The surface covered by this 68-residue minibinder was a mostly helical face of precorrin-2 dehydrogenase from Chloroflexota, where arginines lay among small nonpolar side chains and a tryptophan. All structures and effects on binding described here were predicted by computation, and none was measured.

Target sequence: MAASVYPIYLTQVDGALAVVVGGGRVATRKVQGLLAVGARVRVVSPALTEALQAWAAADRVEWVARPYTSGDLKGALLAFAATDQRAVNAQVARDAARLGILCNVADAPEEGTFHVPAVARHEGLVVAVGSGGVDPGRSRRIRDEILRWLRERISA

Starting binder: MKIYYEIVNKQAFIESDTGHSYFAEFTGKKWLLFPQESYDGDIGNKLYEVDNLAELREAARKAVEAAN

Here is the predicted structure of the unmutated complex.
């Protein structure tokens, strides 16, 4: 069953703290999107992908090179539970809820308070396609079709 | 062959009309180019480091050509 969602574009994220728990491929995608809007990013993970390591070395993210602990969310506008460990993701969601922090939970969207839709950007537009967590593959396919349509209309 | 670039802040989203996607990030010194599964998909290992956007476009072209 699809979740009821209120679609918004969050503004003034530049300089706000986002905490990403995890250092794998999912975490890398989340960090990519956050850097695109100028968020301050803290990544909490014992290990990182090559892309995340490059960003940490360039001071594009703050790397906390250890497992997650409950104090790691302090000061965050947004939290992302993006590990491959169910128990860690559940703990991040519980901690975020206790602190009143908006939380995305990659492996269990129903435990979080916001979704990240399929997103495309073109000529200053932001297109977001979501299905309330039901069919992310379809959302991505439709997003790609919309982007092709925009490219035909605007880049001519 | 056509390559689409969308440059936002210090990032470039790159996609060929043959279906290959890439991502680049400016680190303050260099642009780093990575393969990407899809527009917002998984990001692989770094392919190139280049100094500026002109070189980034050339690196992206080389990456697309290598992928076919």
């Amino acid at each position: 069953m699809a979740a009821s969602v209120y679609p918004i574009y969050l503004t003034q994220v530049d300089g706000a703290l986002a905490v990403v728990v995890g250092g794998g491929r999912v975490a890398t995608r989340k960090v990519q999107g956050l850097l695109a809007v100028g968020a301050r990013v803290r990544v909490v993970s014992p290990a990182l992908t090559e892309a995340l390591q490059a960003w940490a070395a360039a001071d594009r993210v703050e790397w906390v090179a250890r497992p997650y602990t409950s104090g790691d969310l302090k000061g965050a506008l947004l939290a992302f539970a993006a590990t491959d460990q169910r128990a860690v993701n559940a703990q991040v969601a519980r901690d975020a809820a206790r602190l009143g922090i908006l939380c995305n939970v990659a492996d269990a969207p129903e435990e979080g308070t916001f979704h990240v839709p399929a997103v495309a950007r073109h000529e200053g537009l932001v297109v977001a396609v979501g299905s309330g967590g039901v069919d992310p593959g379809r959302s991505r396919r439709i997003r790609d079709e919309i982007l092709r349509w925009l490219r035909e209309r605007i880049s001519a | 062959m056509k390559i689409y670039y969308e440059i936002v802040n210090k990032q470039a989203f790159i996609e060929s009309d043959t279906g290959h996607s890439y991502f680049a990030e400016f680190t303050g010194k260099k642009w780093l180019l990575f393969p990407q599964e899809s527009y917002d998909g998984d990001i692989g290992n770094k392919l190139y480091e280049v100094d500026n956007l002109a070189e980034l476009r050339e690196a992206a072209r080389k990456a697309v050509e290598a992928a076919n």

Each candidate was made from the current lead, initially the starting binder, and compared with it. Substitutions always refer to the binder.

## Candidate 1

In V8W+D40M+I43Q, V8 had only grazed the target, D40 had bonded to target R143 and the V119 backbone, and I43 had rested on target T28 and Q32. The candidate ranked far lower, with no reliable binding pose. Losing a salt bridge or making a packing residue polar could have contributed.

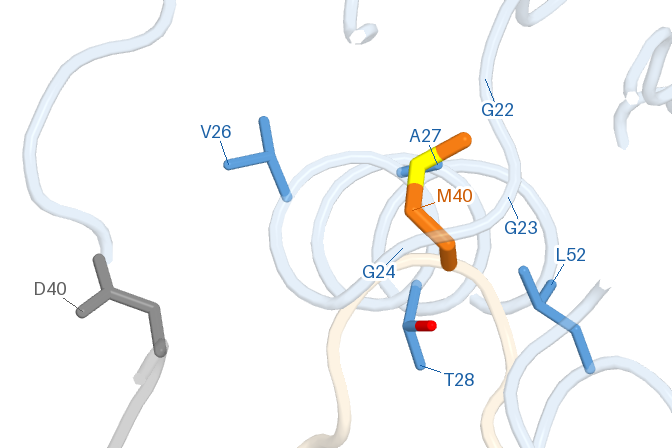
D40M overlaid on the lead's pose near target G23, A27 and T28, with the old side chain gray, the new one orange and target residues blue. Throughout, dashed lines are the polar contacts of just the one model drawn; a bond that most other predictions lack is treated as absent in the text.

## Candidate 2

Y4F+E15P+I43K changed Y4, which lay against target R151, its neighbor E15, which paired with that arginine, and I43. The result was far inferior by the score and could not be placed confidently. Proline lacks a backbone NH, so it may have disrupted the second strand as well as removing the salt bridge.

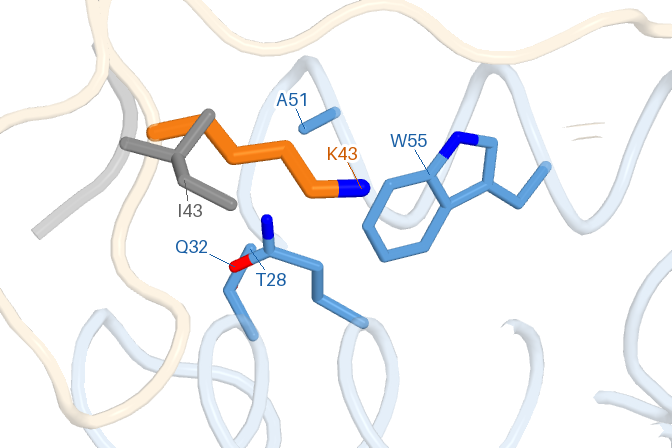
I43K overlaid on the lead's pose, with target T28, Q32, A51 and W55.

## Candidate 3

Next came N9P+K10F+Q36A+K46I. N9 had hydrogen-bonded to the target's L35 backbone and Q36 to its Q32, while K10 sat near target R60 and the K46 backbone bonded to target E50. This was a much poorer predicted binder, with an uncertain pose. Neither proline nor alanine could supply the side-chain hydrogen bond it displaced, a possible cause.

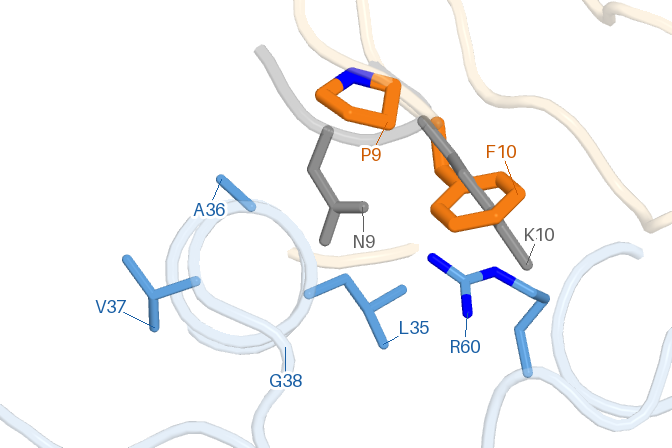
N9P and K10F overlaid on the lead's pose, with target L35, A36 and R60.

## Candidate 4

Q11F+Y39F+N45D replaced Q11, which touched target Q32, L35 and A36, and N45, which touched target E50. Y39 had lain on target V119, A120 and L147 and bonded to the R121 backbone. The candidate ranked lower. No dependable pose emerged, though an aspartate beside E50 might have been repelled.

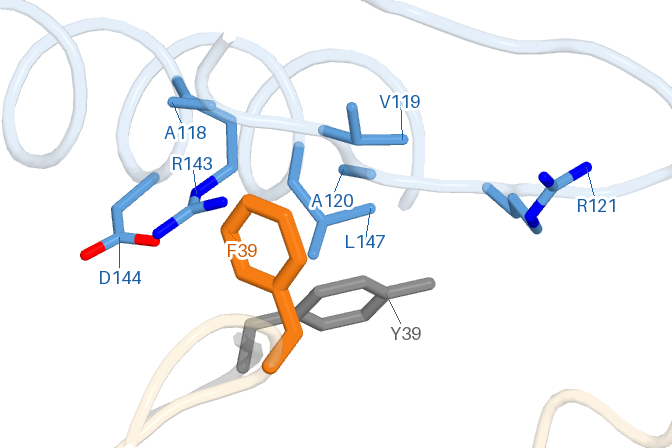
Y39F overlaid on the lead's pose, with target V119, A120, R121 and L147.

## Candidate 5

N9W+Q11H+E15Y+T27E altered the binder's contacts with target L35 and A36 (N9 and Q11), R151 (E15) and A58 (T27). By the score it was far inferior, and its placement was unresolved. Tryptophan may have been too bulky for the loop, and tyrosine could not replace the charge of E15.

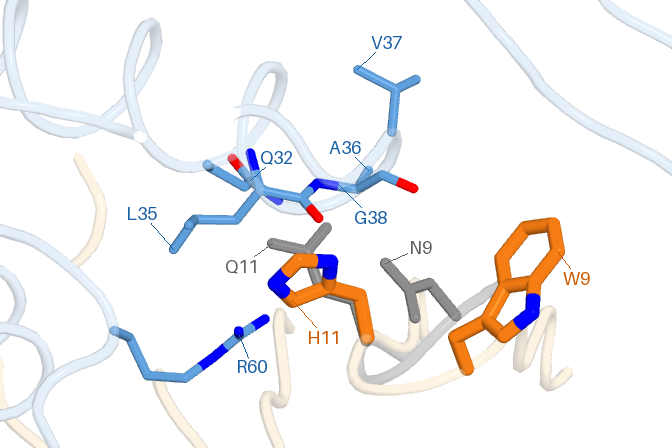
Q11H and N9W overlaid on the lead's pose, with target Q32, L35, A36 and R60.

## Candidate 6

E15D+F23M+L32G shortened the acid paired with target R151, removed the ring lying on target Q32 and W55, and stripped a strand residue that scarcely reached target A54. It ranked far lower, without a trustworthy pose. Glycine often destabilizes strands, so the binder's own fold may have suffered.

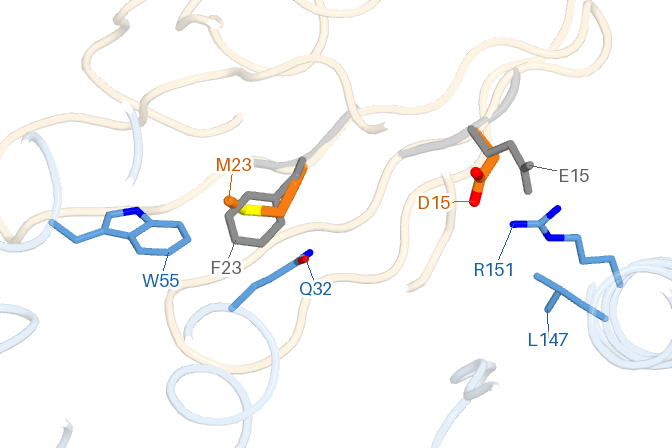
F23M and E15D overlaid on the lead's pose, with target Q32, W55, L147 and R151.

## Candidate 7

In F13N+I43Y+N45Y, F13 had covered target Q32 and A36, while I43 and N45 had met target T28, Q32 and E50. A much poorer predicted binder resulted, with no settled pose. Asparagine offers far less nonpolar surface than phenylalanine, and the tyrosines may have crowded their loop.

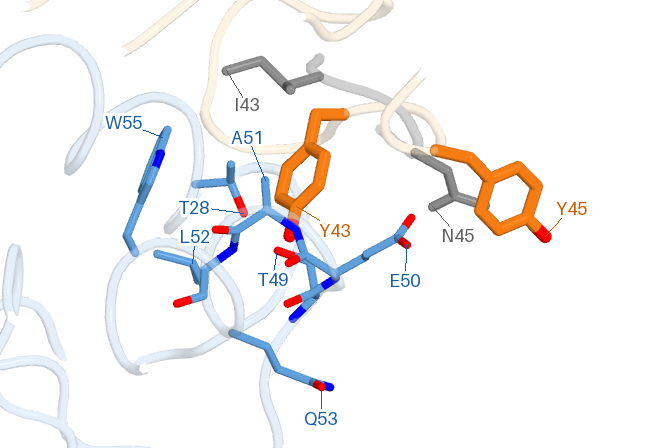
I43Y and N45Y overlaid on the lead's pose, with target T28, E50, A51 and W55.

## Candidate 8

N9W+F23D+N45V changed residues touching target L35 and A36, Q32 and W55, and E50, respectively. It ranked far below the current lead and found no convincing placement. Aspartate was probably ill suited to covering W55, since burying a charge is costly.

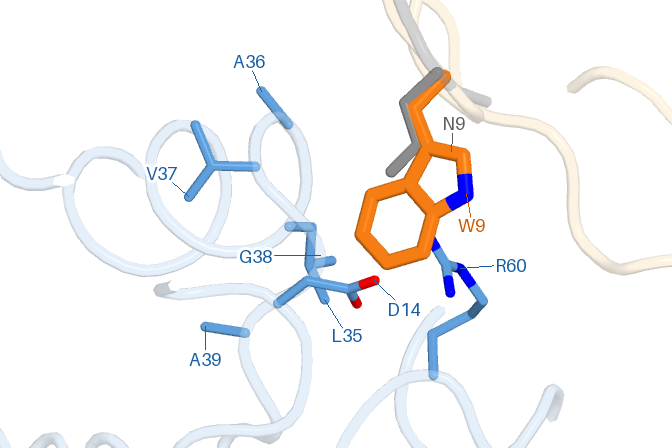
N9W overlaid on the lead's pose, with target L35, A36, G38 and R60.

## Candidate 9

K10R+Q11L+Y22F+E58K involved K10, near the like charge of target R60, and Q11, which bonded to the target's Q32 backbone and touched L35 and A36. Binder Y22 and E58 had no consistent target contact. The candidate ranked higher and became the current lead, with all four substitutions carried forward.

L11 packed against target L35 and A36, and R10 now leaned on R60 despite their shared charge. F22 and K58 stayed out of the interface. Hydrogen bonds from N9 to the target's L35 backbone and from K46 to E50 disappeared, as did the contact of F23 with Q32. Leucine plausibly suited the nonpolar patch better than glutamine, but it was never tested alone.

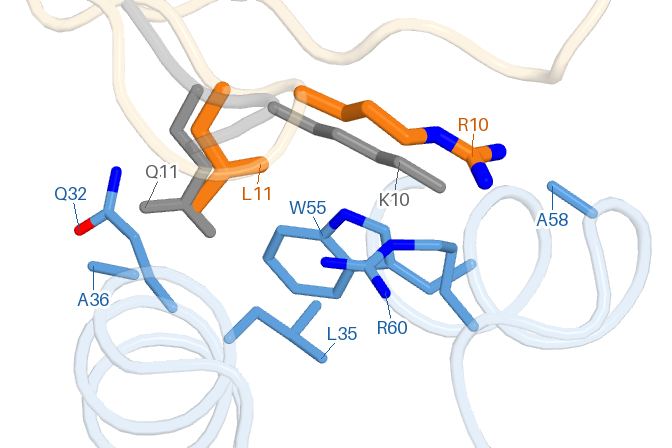
Q11L and K10R, with target Q32, L35, A36 and R60.

## Candidate 10

R10E+G41F+D42I reversed the charge beside target R60, enlarged a glycine that brushed target R29, and removed the acid paired with target R25 and R29. It was far inferior by the score, with a doubtful pose. Any benefit from an acid near R60 may have been outweighed by lost salt bridges or a less flexible loop.

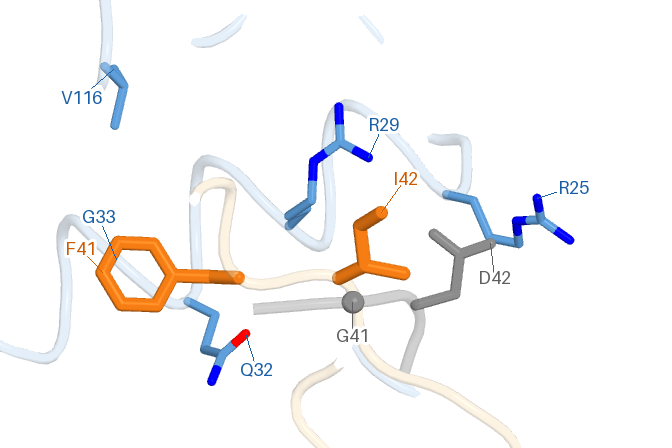
D42I and G41F, with target R25, R29 and Q32.

## Candidate 11

F23W+D40R+D42R enlarged the ring on target W55 and replaced the acids paired with target R143 (D40) and R25 and R29 (D42). This one ranked far lower and could not be positioned reliably. Repulsion between the new arginines and the target's was a likely contributor.

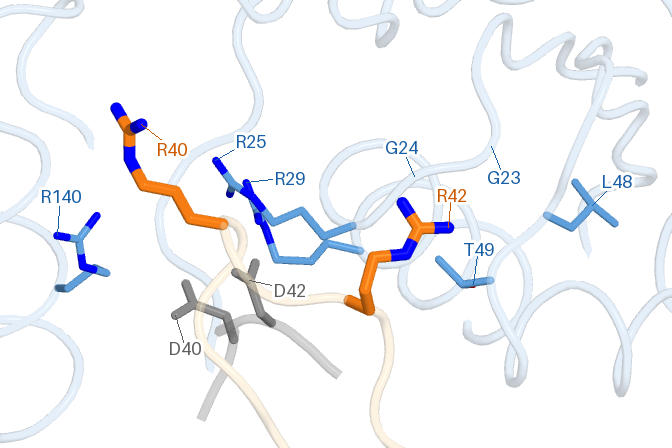
D40R and D42R overlaid on the lead's pose, with target R25, R29 and R140.

## Candidate 12

In Y4L+F13H+E25L, Y4 had rested on target R151, F13 on target Q32 and A36, and E25 had touched and hydrogen-bonded to target W55. The combination was a far poorer predicted binder. Its pose was uncertain, but losing the broad rings of Y4 and F13 may have weakened packing.

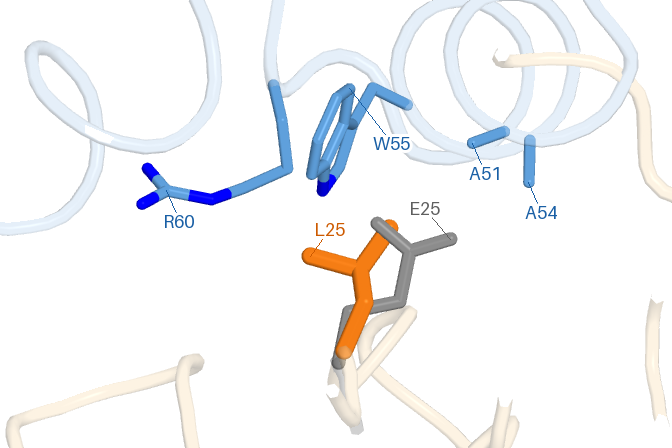
E25L overlaid on the lead's pose, with target A51, A54, W55 and R60.

## Candidate 13

N9I+F23N+D40Q replaced N9, by then bonded to target A36 and R60, along with F23 on target W55 and D40, the partner of target R143. It ranked much lower, with no credible pose. A small polar amide probably covered W55 less well than a phenyl ring.

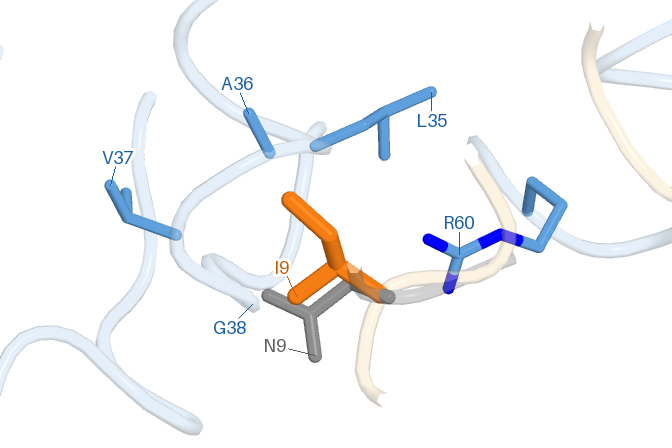
N9I overlaid on the lead's pose, with target L35, A36, G38 and R60.

## Candidate 14

Y4D+F23N+Y39D removed the rings lying on target R151 (Y4), W55 (F23), and A120, R143 and L147 (Y39). The score placed it far below the current lead, and the pose was unreliable. Giving up so much packing surface together may have been too costly.

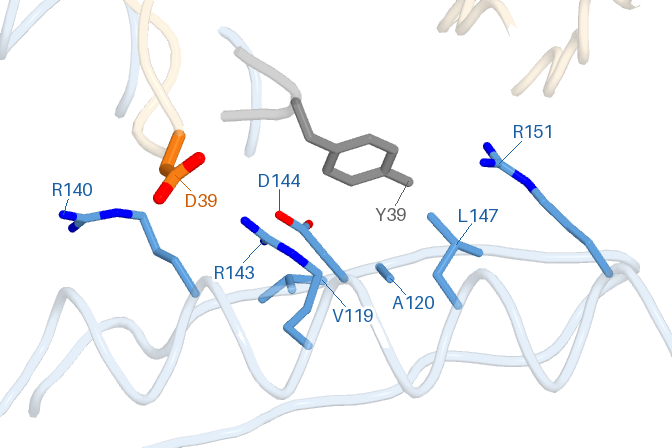
Y39D overlaid on the lead's pose, with target A120, R140, R143 and L147.

## Candidate 15

R10G+E25L+Y39D changed R10 beside target R60, E25 on target W55, and Y39, which packed around target L147 and bonded to the R121 backbone. This was a far better predicted binder. It became the current lead, and all three substitutions were kept.

G10 hardly reached R60, L25 packed on W55 and R60, and the D39 backbone bonded to target R140. Binder F23 regained its contact with Q32, F34 reached W55, and the F26 backbone bonded to R60. The hydrogen bond from E6 to the target's E123 backbone and the salt bridge from D40 to R143 were lost.

Removing a positive charge beside R60 and adding leucine against W55 may have let the binder's sheet settle closer, though no substitution was isolated. E25L and Y39D had appeared in candidates 12 and 14, so their value seemed to depend on the accompanying changes.

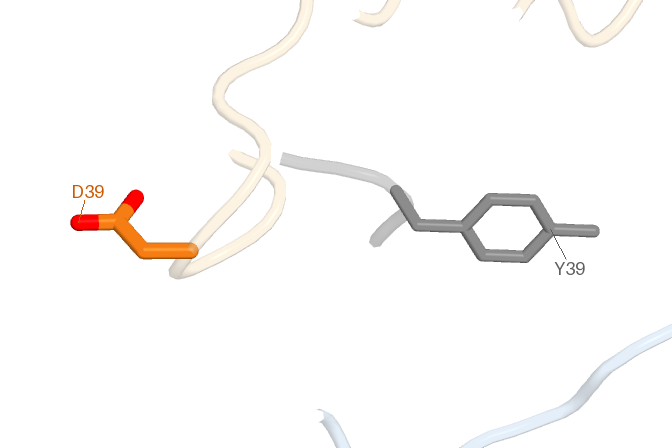
Y39D with the earlier binder overlaid on the new pose, where no target residue was close enough to draw.

## Candidate 16

In L25F+T27M+Q36K+D39Q, L25 had covered target W55 and R60, T27 had touched target A58, and Q36 and the D39 backbone had bonded to target Q32 and R140, respectively. The candidate ranked far lower.

F25 met A54 and W55 but left R60, K36 kept the bond to Q32, and M27 and Q39 made only glancing contacts. Binder D40 recovered its salt bridge with R143, but F26 lost its bond to R60, and F34 and I43 came off W55. The larger side chains may have pushed the sheet away from the tryptophan.

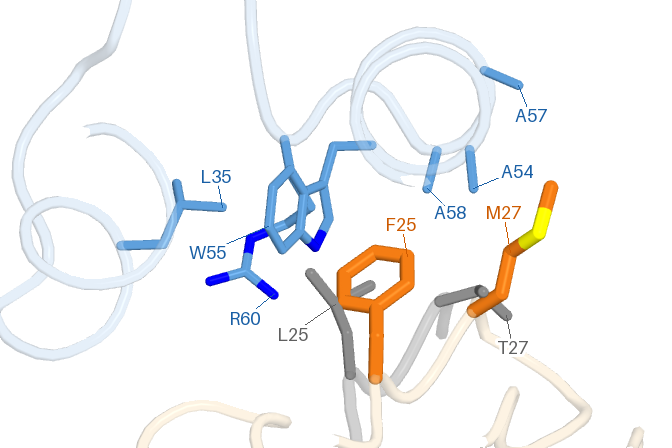
L25F and T27M, with target A54, W55, A58 and R60.

## Candidate 17

E6G+F23L+D42W replaced E6 on target R121, F23 on target Q32 and W55, and D42, paired with target R25 and R29. It was far inferior by the score.

G6 made no lasting contact, while L23 still touched both partners. W42 lay on R25 without the salt bridges, and binder N45 gained a hydrogen bond to target E50. The lost charge pairing and a glycine in the first strand were plausible causes.

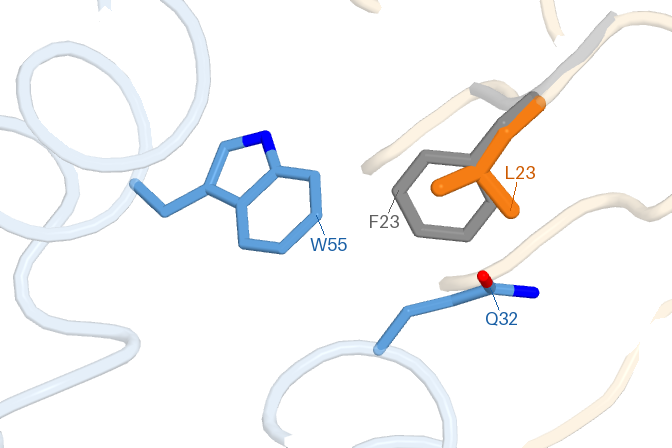
F23L, with target Q32 and W55.

## What the predictions favored

Candidate 15 was the best overall, ranking far above the start with a confidently modelled interface. It carried K10G+Q11L+Y22F+E25L+Y39D+E58K.

Final binder: MKIYYEIVNGLAFIESDTGHSFFALFTGKKWLLFPQESDDGDIGNKLYEVDNLAELRKAARKAVEAAN

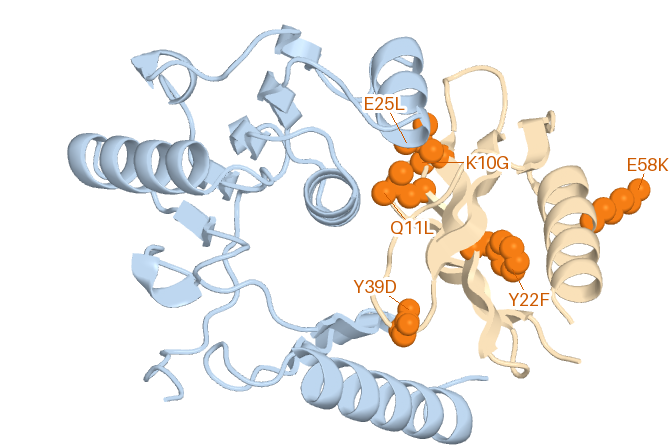
The final complex, with the target pale blue, the binder pale orange and side chains that differ from the start as orange spheres.

The predictions favored nonpolar cover over the target's central helices. Binder F23, L25, F34 and I43 surrounded target W55, while L11 and F13 covered the patch formed by target Q32, L35 and A36. Polar residues held the edges: binder D42 paired with R25 and R29, E15 and Y4 met R151, Q36 bonded to Q32, and N9 bonded to A36 and R60.

Substitutions always came in groups, so the preferences at single positions remain inferences. The predictions favored keeping aromatic rings at binder positions 4, 13 and 23, acids at 15 and 42, asparagine at 9 and isoleucine at 43, with leucine at 11 and 25 and glycine at 10. They argued against positive charge facing the target's arginines, small polar replacements for those rings, extra bulk at 25 and 27, and glycine or proline within the binder's strands.